# Mutating a nanobody against an ArsC family reductase

An aspartate stood out in this site on an ArsC family reductase from Betaproteobacteria. It sat near the start of a helix, where the starting nanobody met it with aromatic rings, a backbone hydrogen bond and a salt bridge.

Target sequence: MPSVTLYSIPNCDTMKKARAWLAEHPLDVVFHDYKKQGVSPELIQGWLALGATLDTLLNRKGTTWRKLDDASRAQAEQPDGAVALMVAQPSLIKRPVLVCDGQVLVGFSDASYQAFFAGRL

Starting nanobody: QVQLQESGGGLVQPGGSLRLSCAASGFTFGDYAMSWVRQAPGEGREWVSSIAAGSDYTYYADSVKGRFTIARDNVKNTLYLLMDSLKSDDTAVYYCARADSETQKYSWGQGTQVTVSS

This is the structural model for those sequences.
């Protein structure tokens, strides 16, 4: 049974959809709650090592991003700055982040999960 | 109530060094990422460096990487910035800032002036 780790804050719509999709399949799912367990620099570096990019991880569409001042937005354009921001404000990370079999998938859609898990179930 | 007080600024020659300190109170210092942000006359605020909560992970703006070192002492509730190889472009007011877990701007202190002049 493939092991999946799902990283998010609780109770967002995309997290609920992702959990519902995963529950319909024979997967061993572990949930990492950003709010309770935090986001370490090691966690972000691990996702980057598996192929995520800072651009795909950073949520520029949410209210957290819109409330940042200009200095913080400019900080996010530098690699070290983006990591520092996401560690300090985990709500800036796109939700959820899924890790399975040494591969990473950011965000949720039915199509992306169907494609990701093709041949793994 | 969050309080941040910067010190250690001054006048220094190009190529010189300074060490800034920031005394923190009113919150559990070790639980928060901390940053230095600077503002030159007539310019917006510029992020300089950050240090993660509870770890040794440090982050630097490209303009200061290799010259500045951020550090923290969670026993003394103090944030430091060691500045080496100072340039005239480093002239600014330097602010200690606590990274907020919300999407708001930094909470920061009164600042300390650094002037690099030949």
């Amino acid at each position: 049974m493939p092991s999946v780790t799902l990283y998010s804050i609780p109770n967002c719509d995309t997290m609920k959809k992702a959990r519902a999709w995963l529950a319909e399949h024979p997967l061993d799912v572990v949930f990492h709650d950003y709010k309770k367990q935090g986001v370490s620099p090691e966690l972000i570096q691990g996702w980057l090592a598996l192929g995520a990019t800072l651009d795909t991880l950073l949520n520029r569409k949410g209210t957290t991003w819109r409330k940042l001042d200009d200095a913080s937005r400019a900080q996010a354009e530098q690699p070290d700055g983006a990591v520092a921001l996401m560690v300090a404000q985990p709500s800036l990370i796109k939700r959820p982040v899924l890790v399975c079999d040494g591969q990473v998938l950011v965000g949720f859609s039915d199509a992306s999960y169907q494609a990701f898990f093709a041949g793994r179930l | 109530q969050v309080q941040l007080q910067e010190s250690g600024g001054g006048l220094v020659q190009p190529g010189g060094s300074l060490r800034l300190s920031c005394a923190a109170s009113g919150f559990t210092f070790g639980d928060y990422a901390m940053s230095w942000v600077r503002q030159a006359p007539g310019e917006g605020r510029e992020w300089v460096s950050s240090i993660a909560a509870g770890s040794d992970y440090t982050y630097y703006a490209d303009s200061v990487k290799g010259r500045f070192t951020i550090a923290r002492d969670n026993v003394k509730n103090t944030l430091y910035l060691l500045m080496d190889s100072l340039k005239s472009d480093d002239t600014a007011v330097y602010y200690c800032a606590r990274a907020d877990s919300e999407t708001q701007k930094y909470s920061w202190g009164q600042g300390t002036q650094v002037t690099v002049s030949s």

Every complex here was modelled, and every outcome was predicted rather than measured. Numbering runs sequentially along each chain and follows no antibody scheme.

That aspartate, target D80, lay against the binder's W47 and Y59, accepted a hydrogen bond from its Y60 backbone and paired with its K65. Nearby, the backbone of binder D62 bonded to target Q78. Each mutant was made from the current lead, initially this starting design, and all mutations were in the binder.

## A53S/Y57S

In CDR2, A53 had no lasting target contact, while Y57 rested on target P41 and E42 and hydrogen-bonded to the glutamate. The mutant scored below the starting design and could not be placed reliably on the target. Losing the tyrosine was the likelier cause, although A53S was not tested separately.

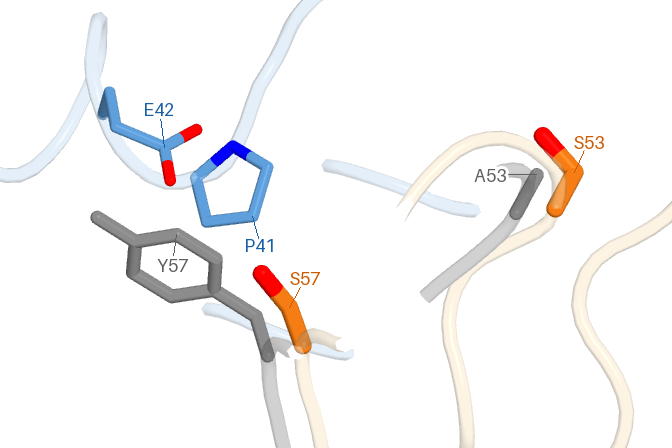
Y57S and A53S beside target P41 and E42, with old side chains in gray, new ones in orange and target residues in blue. Only one of the repeated predictions is pictured each time, with dashes for its possible hydrogen bonds; the discussion ignores those that don't recur across predictions.

## G30I/A99N

G30 in CDR1 made no stable contact, and A99 in CDR3 just grazed target A88. This pair scored far below the starting design, with no dependable binding mode. A polar amide may have been unwelcome beside the target's alanine, but either mutation could have been responsible.

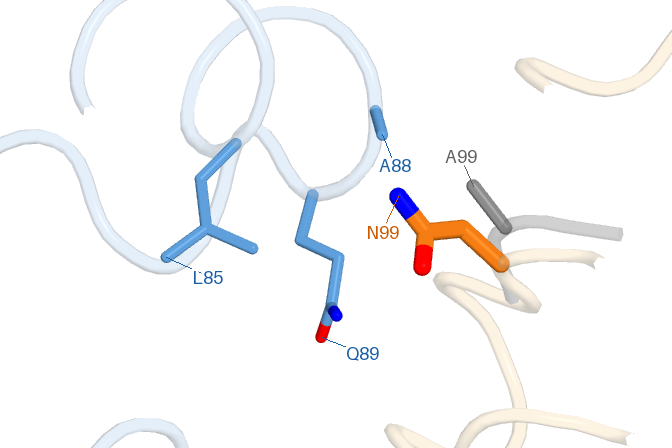
A99N with target L85, A88 and Q89.

## D100Q

This mutation removed the charge from a CDR3 aspartate that had no regular partner on the target. It underperformed the starting design in silico, and its placement was uncertain. The contacts offered no explanation, though D100 may have helped shape the loop.

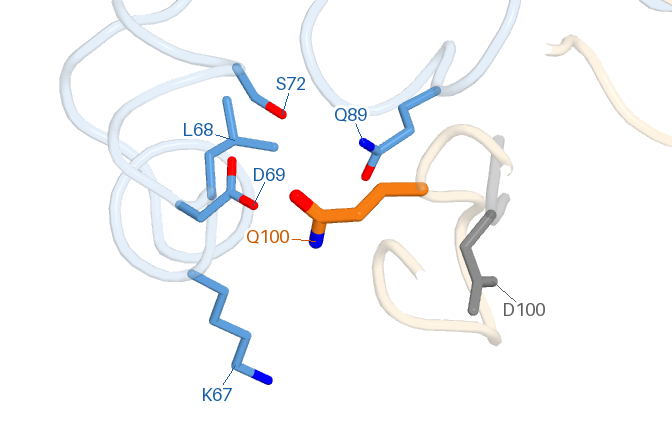
D100Q with target K67, L68, D69, S72 and Q89.

## A99Y/Q104N

Both CDR3 residues had only brushed the target, A99 at A88 and Q104 at K67 and Q89. The mutant outperformed the starting design in silico and became the current lead.

Y99 now lay against target L68, L85, A88 and Q89, while N104 touched target K67 and L68 and hydrogen-bonded to Q89. The backbones of binder S101 and Y106 gained bonds to target Q89 and D69, respectively, and binder W108 reached target A71. The ring plausibly filled a largely hydrophobic patch and settled the loop, though the asparagine may also have contributed.

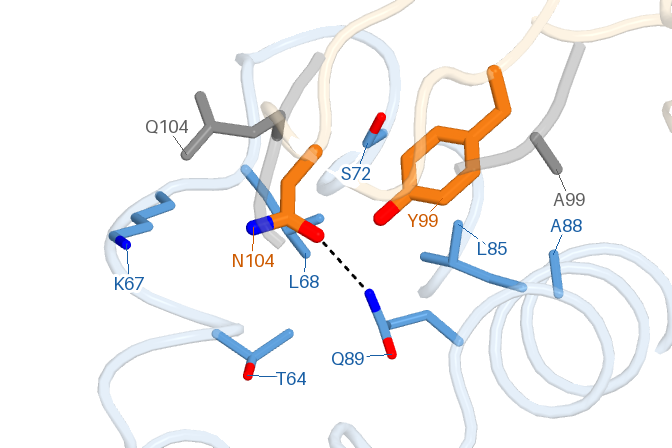
Q104N and A99Y with target K67, L68, L85, A88 and Q89.

## Y57S/Y99A

Two rings were removed, Y57 from target P41 and E42, and Y99 from the patch around target L68 and L85. The result scored below the current lead. S57 kept only target P41, and A99 skimmed target A88 and Q89. Binder S101 lost its backbone bond, and N104 shifted from target K67 and L68 to T64. This suggested that Y99 had braced its neighbours, although the cost could not be divided between the mutations.

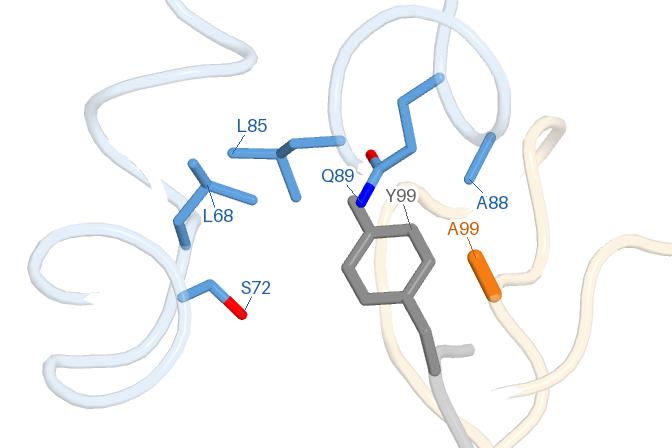
Y99A with target L68, S72, L85, A88 and Q89.

## G30I/D56T

Neither G30 in CDR1 nor D56 in CDR2 had been in persistent contact with the target. The mutant scored above the current lead, and both mutations were carried forward. Neither new residue engaged the target either, but binder K105 gained a hydrogen bond to the backbone of target K67. Any benefit was presumably indirect. That I30 was tolerated here cast suspicion on A99N in the earlier pair.

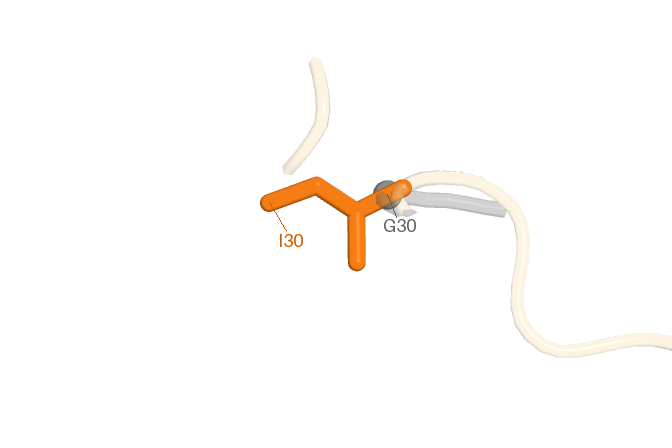
G30I, with no target residue near enough to be drawn.

## Y59H/Y106F

Y59 in CDR2 had covered target D80, V83 and A84. Y106 in CDR3 had hydrogen-bonded to target Q75 and, through its own backbone, to D69. In silico, the mutant underperformed the current lead by a wide margin, and no convincing complex emerged. Phenylalanine lacks the hydroxyl for the Q75 bond, and histidine is smaller and more polar than tyrosine, so either change could have hurt.

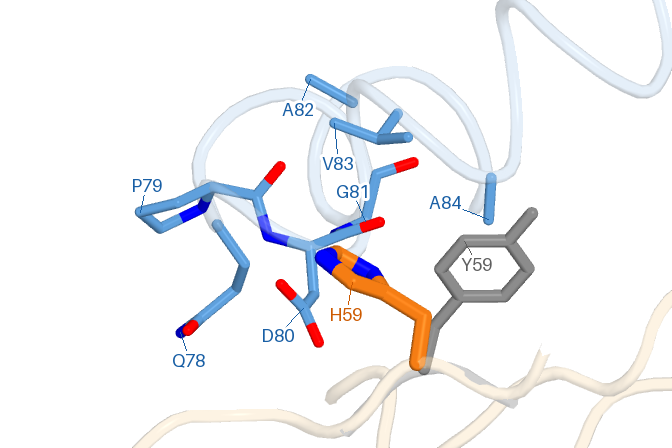
Y59H laid onto the earlier design's pose, with target Q78 through A84.

## Y99H

Histidine replaced the tyrosine lying on target L68, L85, A88 and Q89. This single mutation scored far below the current lead and left the binding mode unresolved. The leucine-lined patch seemed to favor a large, mostly nonpolar ring. Since the earlier mutant with alanine here had kept its placement, histidine's polarity may have mattered beyond the lost bulk.

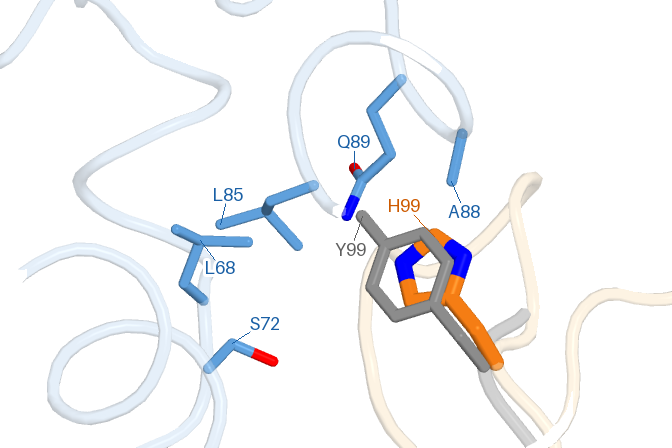
Y99H with target L68, S72, L85, A88 and Q89.

## N104A

N104 had leaned on target K67 and L68 and hydrogen-bonded to Q89. Trimmed to alanine, the design outperformed the current lead in silico and replaced it. A104 touched only target K67, and binder Y99 took over the hydrogen bond to target Q89. The smaller side chain probably left room for the tyrosine and glutamine to meet, so giving up a contact was no net loss.

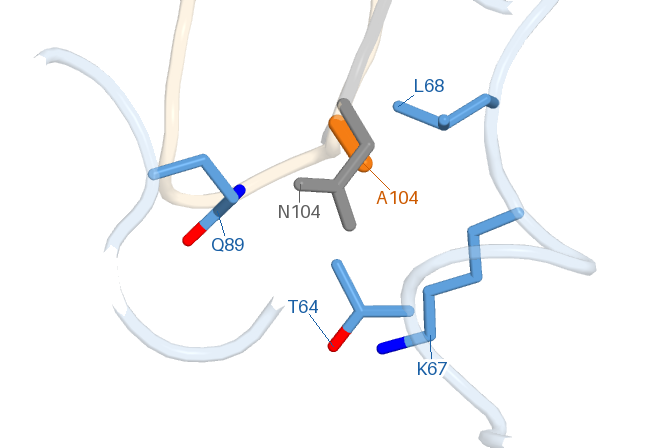
N104A with target T64, K67, L68 and Q89.

## Y57N/Y59F

In CDR2, Y57 had held target P41 and E42, and Y59 had covered target D80, V83 and A84. The pair scored far below the current lead. N57 retained only target P41, F59 traded target D80 for P41 and V87, and binder K105 picked up target D69. The added contacts apparently did not make up for those lost at the two acidic residues.

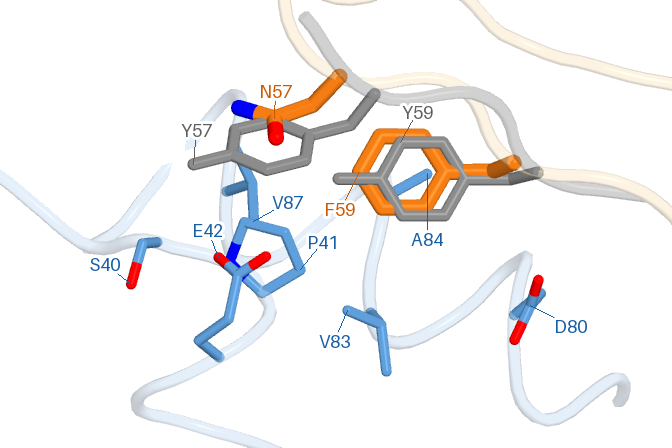
Y59F and Y57N with target P41, E42, D80, V83, A84 and V87.

## Y57N/Y106R

Y57, the partner of target P41 and E42, changed alongside Y106, which by now lay on target S72 as well as bonding to D69 and Q75. The mutant underperformed the current lead heavily in silico. N57 again lost target E42, while R106 bonded to target S72 and Q75 but dropped the backbone link to D69. Binder Y99 lost target L85 and its bond to Q89, and binder W108 left target A71. Arginine may have unseated CDR3, compounding the loss in CDR2.

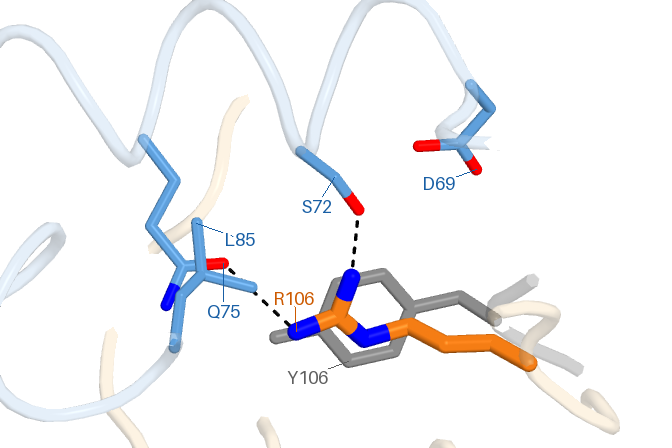
Y106R with target D69, S72, Q75 and L85.

## T103D/A104W

These CDR3 neighbours had both met target K67, T103 only faintly. Their replacement scored far below the current lead. D103 made no lasting contact, whereas W104 spread over target T64, K67, L68 and Q89 and formed a backbone-to-backbone bond with D69. Binder Y59 gained target P41, and binder K105 exchanged its bond to the target K67 backbone for contact with D69. The broader interface did not explain the result. The indole may have distorted the loop, or the new charge may have been unfavorable.

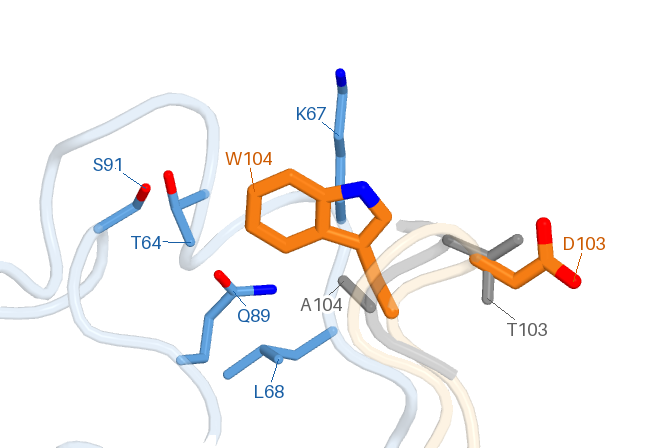
A104W and T103D with target T64, K67, L68, Q89 and S91.

## Y57N/S101T

Y57 had engaged target P41 and E42, and the backbone of S101 in CDR3 had bonded to target Q89. Together the mutations underperformed the current lead in silico. T101 kept that bond and added one to the target A88 backbone, but N57 reached only target P41, and binder Y106 slipped off target S72. The new bond seemingly did not cover those losses.

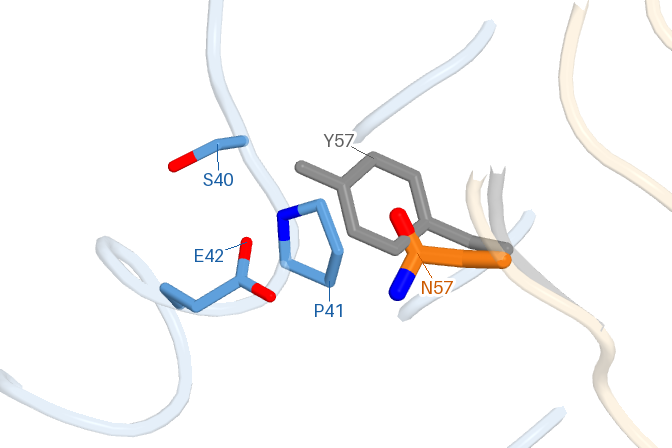
Y57N with target S40, P41 and E42.

## Y59F

Only the hydroxyl was removed from the ring on target D80, V83 and A84. The mutant scored about level with the current lead, which was retained. F59 kept those contacts and added target P41 and V87, so the ring appeared to matter more than the hydroxyl.

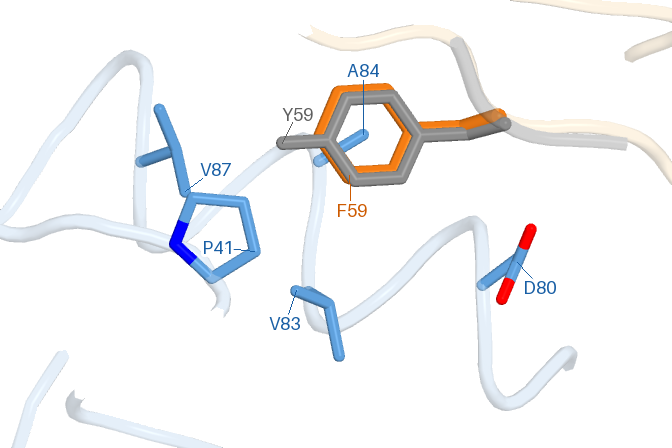
Y59F with target P41, D80, V83, A84 and V87.

## A104H/Y106A

A104 had sat against target K67, and Y106 had spanned target D69, S72 and Q75. This mutant scored far below the current lead and found no reliable orientation. Crowding at binder position 104, the missing ring at 106, or both could have dislodged the loop.

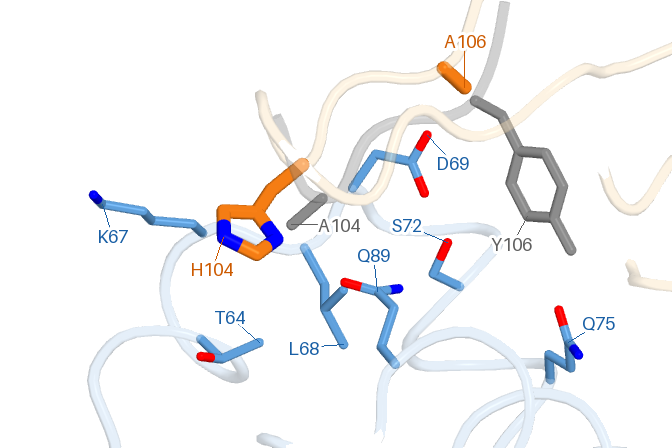
A104H and Y106A with target K67, L68, D69, S72, Q75 and Q89.

## Y99R/A104P

Y99 had filled the target's leucine patch and bonded to its Q89, while A104 touched target K67. The design underperformed the current lead severely in silico, without a credible placement. Arginine would bring charge to a largely nonpolar surface, and proline would constrain the loop backbone, but their effects were not separated.

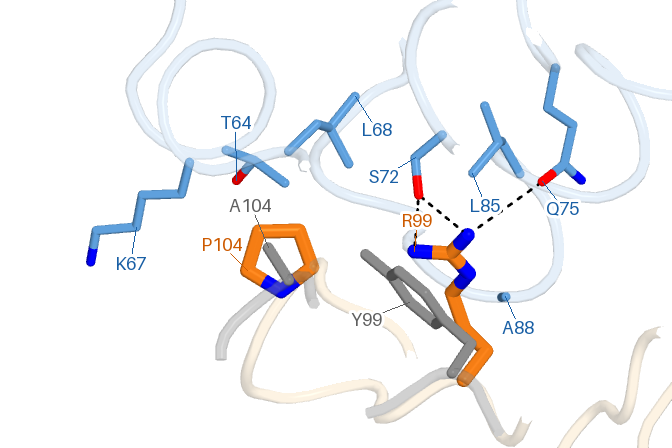
Y99R and A104P with target T64, K67, L68, L85 and A88.

## Y57R/K105D

Y57 had lain on target P41 and bonded to E42, and K105 had bonded to the target K67 backbone. Scoring far below the current lead, the mutant gave no trustworthy complex. Aspartate could not replace lysine as a donor to a backbone carbonyl, and any attraction between R57 and target E42 was apparently insufficient.

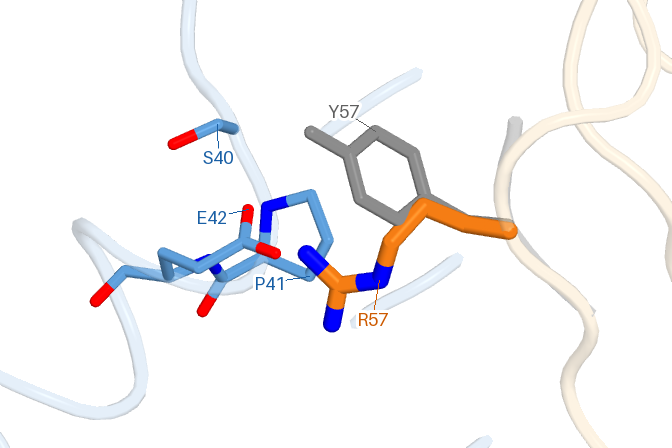
Y57R laid onto the earlier design's pose, with target S40, P41 and E42.

## Y57W/Y99K

The tyrosine on target P41 and E42 became tryptophan, and the one on the target's leucine patch became lysine. In silico this greatly underperformed the current lead, and its position on the target was ill defined. Lysine probably suited the patch poorly, as histidine had, so the pair said little about tryptophan itself.

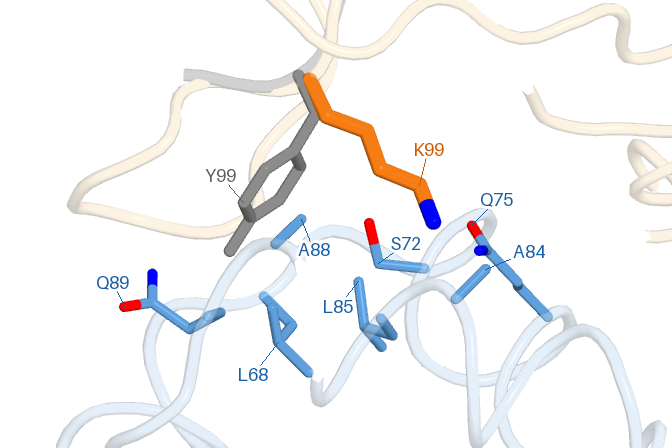
Y99K laid onto the earlier design's pose, with target L68, L85, A88 and Q89.

## Y57N

Here Y57, on target P41 and E42, changed alone. The mutant scored below the current lead. N57 kept target P41 but lost both the packing and the hydrogen bond with E42, probably for lack of reach. The drop was smaller than for Y57N/Y59F, suggesting that Y59F, neutral alone, became costly once Y57 was gone.

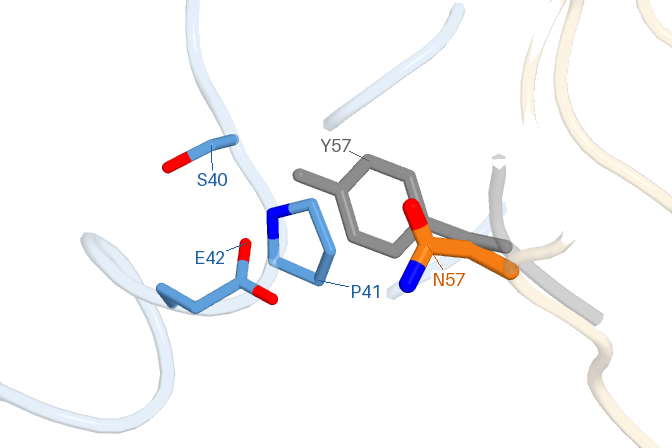
Y57N beside target S40, P41 and E42.

## G30I/D56T/A99Y/Q104A and what the target wants

The best design carried G30I/D56T/A99Y/Q104A, with position 104 reached by way of asparagine. It scored far above the starting design, and its interface was predicted with confidence.

Final nanobody: QVQLQESGGGLVQPGGSLRLSCAASGFTFIDYAMSWVRQAPGEGREWVSSIAAGSTYTYYADSVKGRFTIARDNVKNTLYLLMDSLKSDDTAVYYCARYDSETAKYSWGQGTQVTVSS

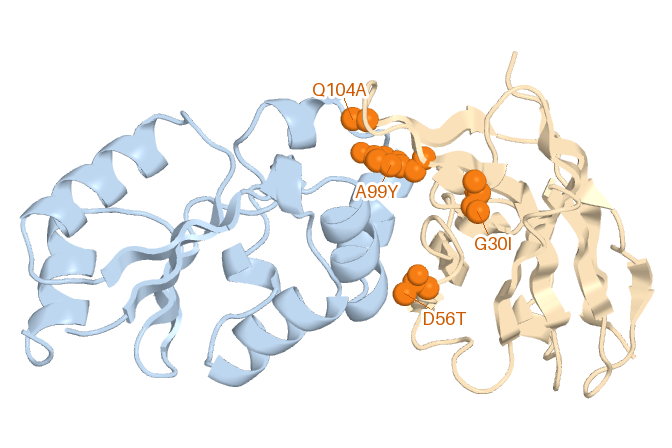
The whole final complex, with the target in pale blue, the binder in pale orange and the side chains that differ from the start as orange spheres.

The predictions favored a binder that held the target with its framework, CDR2 and CDR3 together. Framework W47, Y60, D62 and K65 gripped the region around target D80, though none was tested by mutation. In CDR2, the models preferred tyrosine at 57, long enough to cover target P41 and bond to E42, and either tyrosine or phenylalanine at 59 over target D80, V83 and A84.

In CDR3, they favored tyrosine at 99 on target L68, L85, A88 and Q89, with a small alanine at 104. Binder S101, K105 and Y106 supplied hydrogen bonds along the loop, although these were changed only in pairs. Away from the interface, binder I30 and T56 helped jointly, for unclear reasons.

The predictions argued against shortening binder Y57 or putting histidine at 99. Less directly, through paired mutations, they also disfavored charge at 99, bulk or proline at 104, and replacing K105 or Y106, even where a mutant gained new contacts.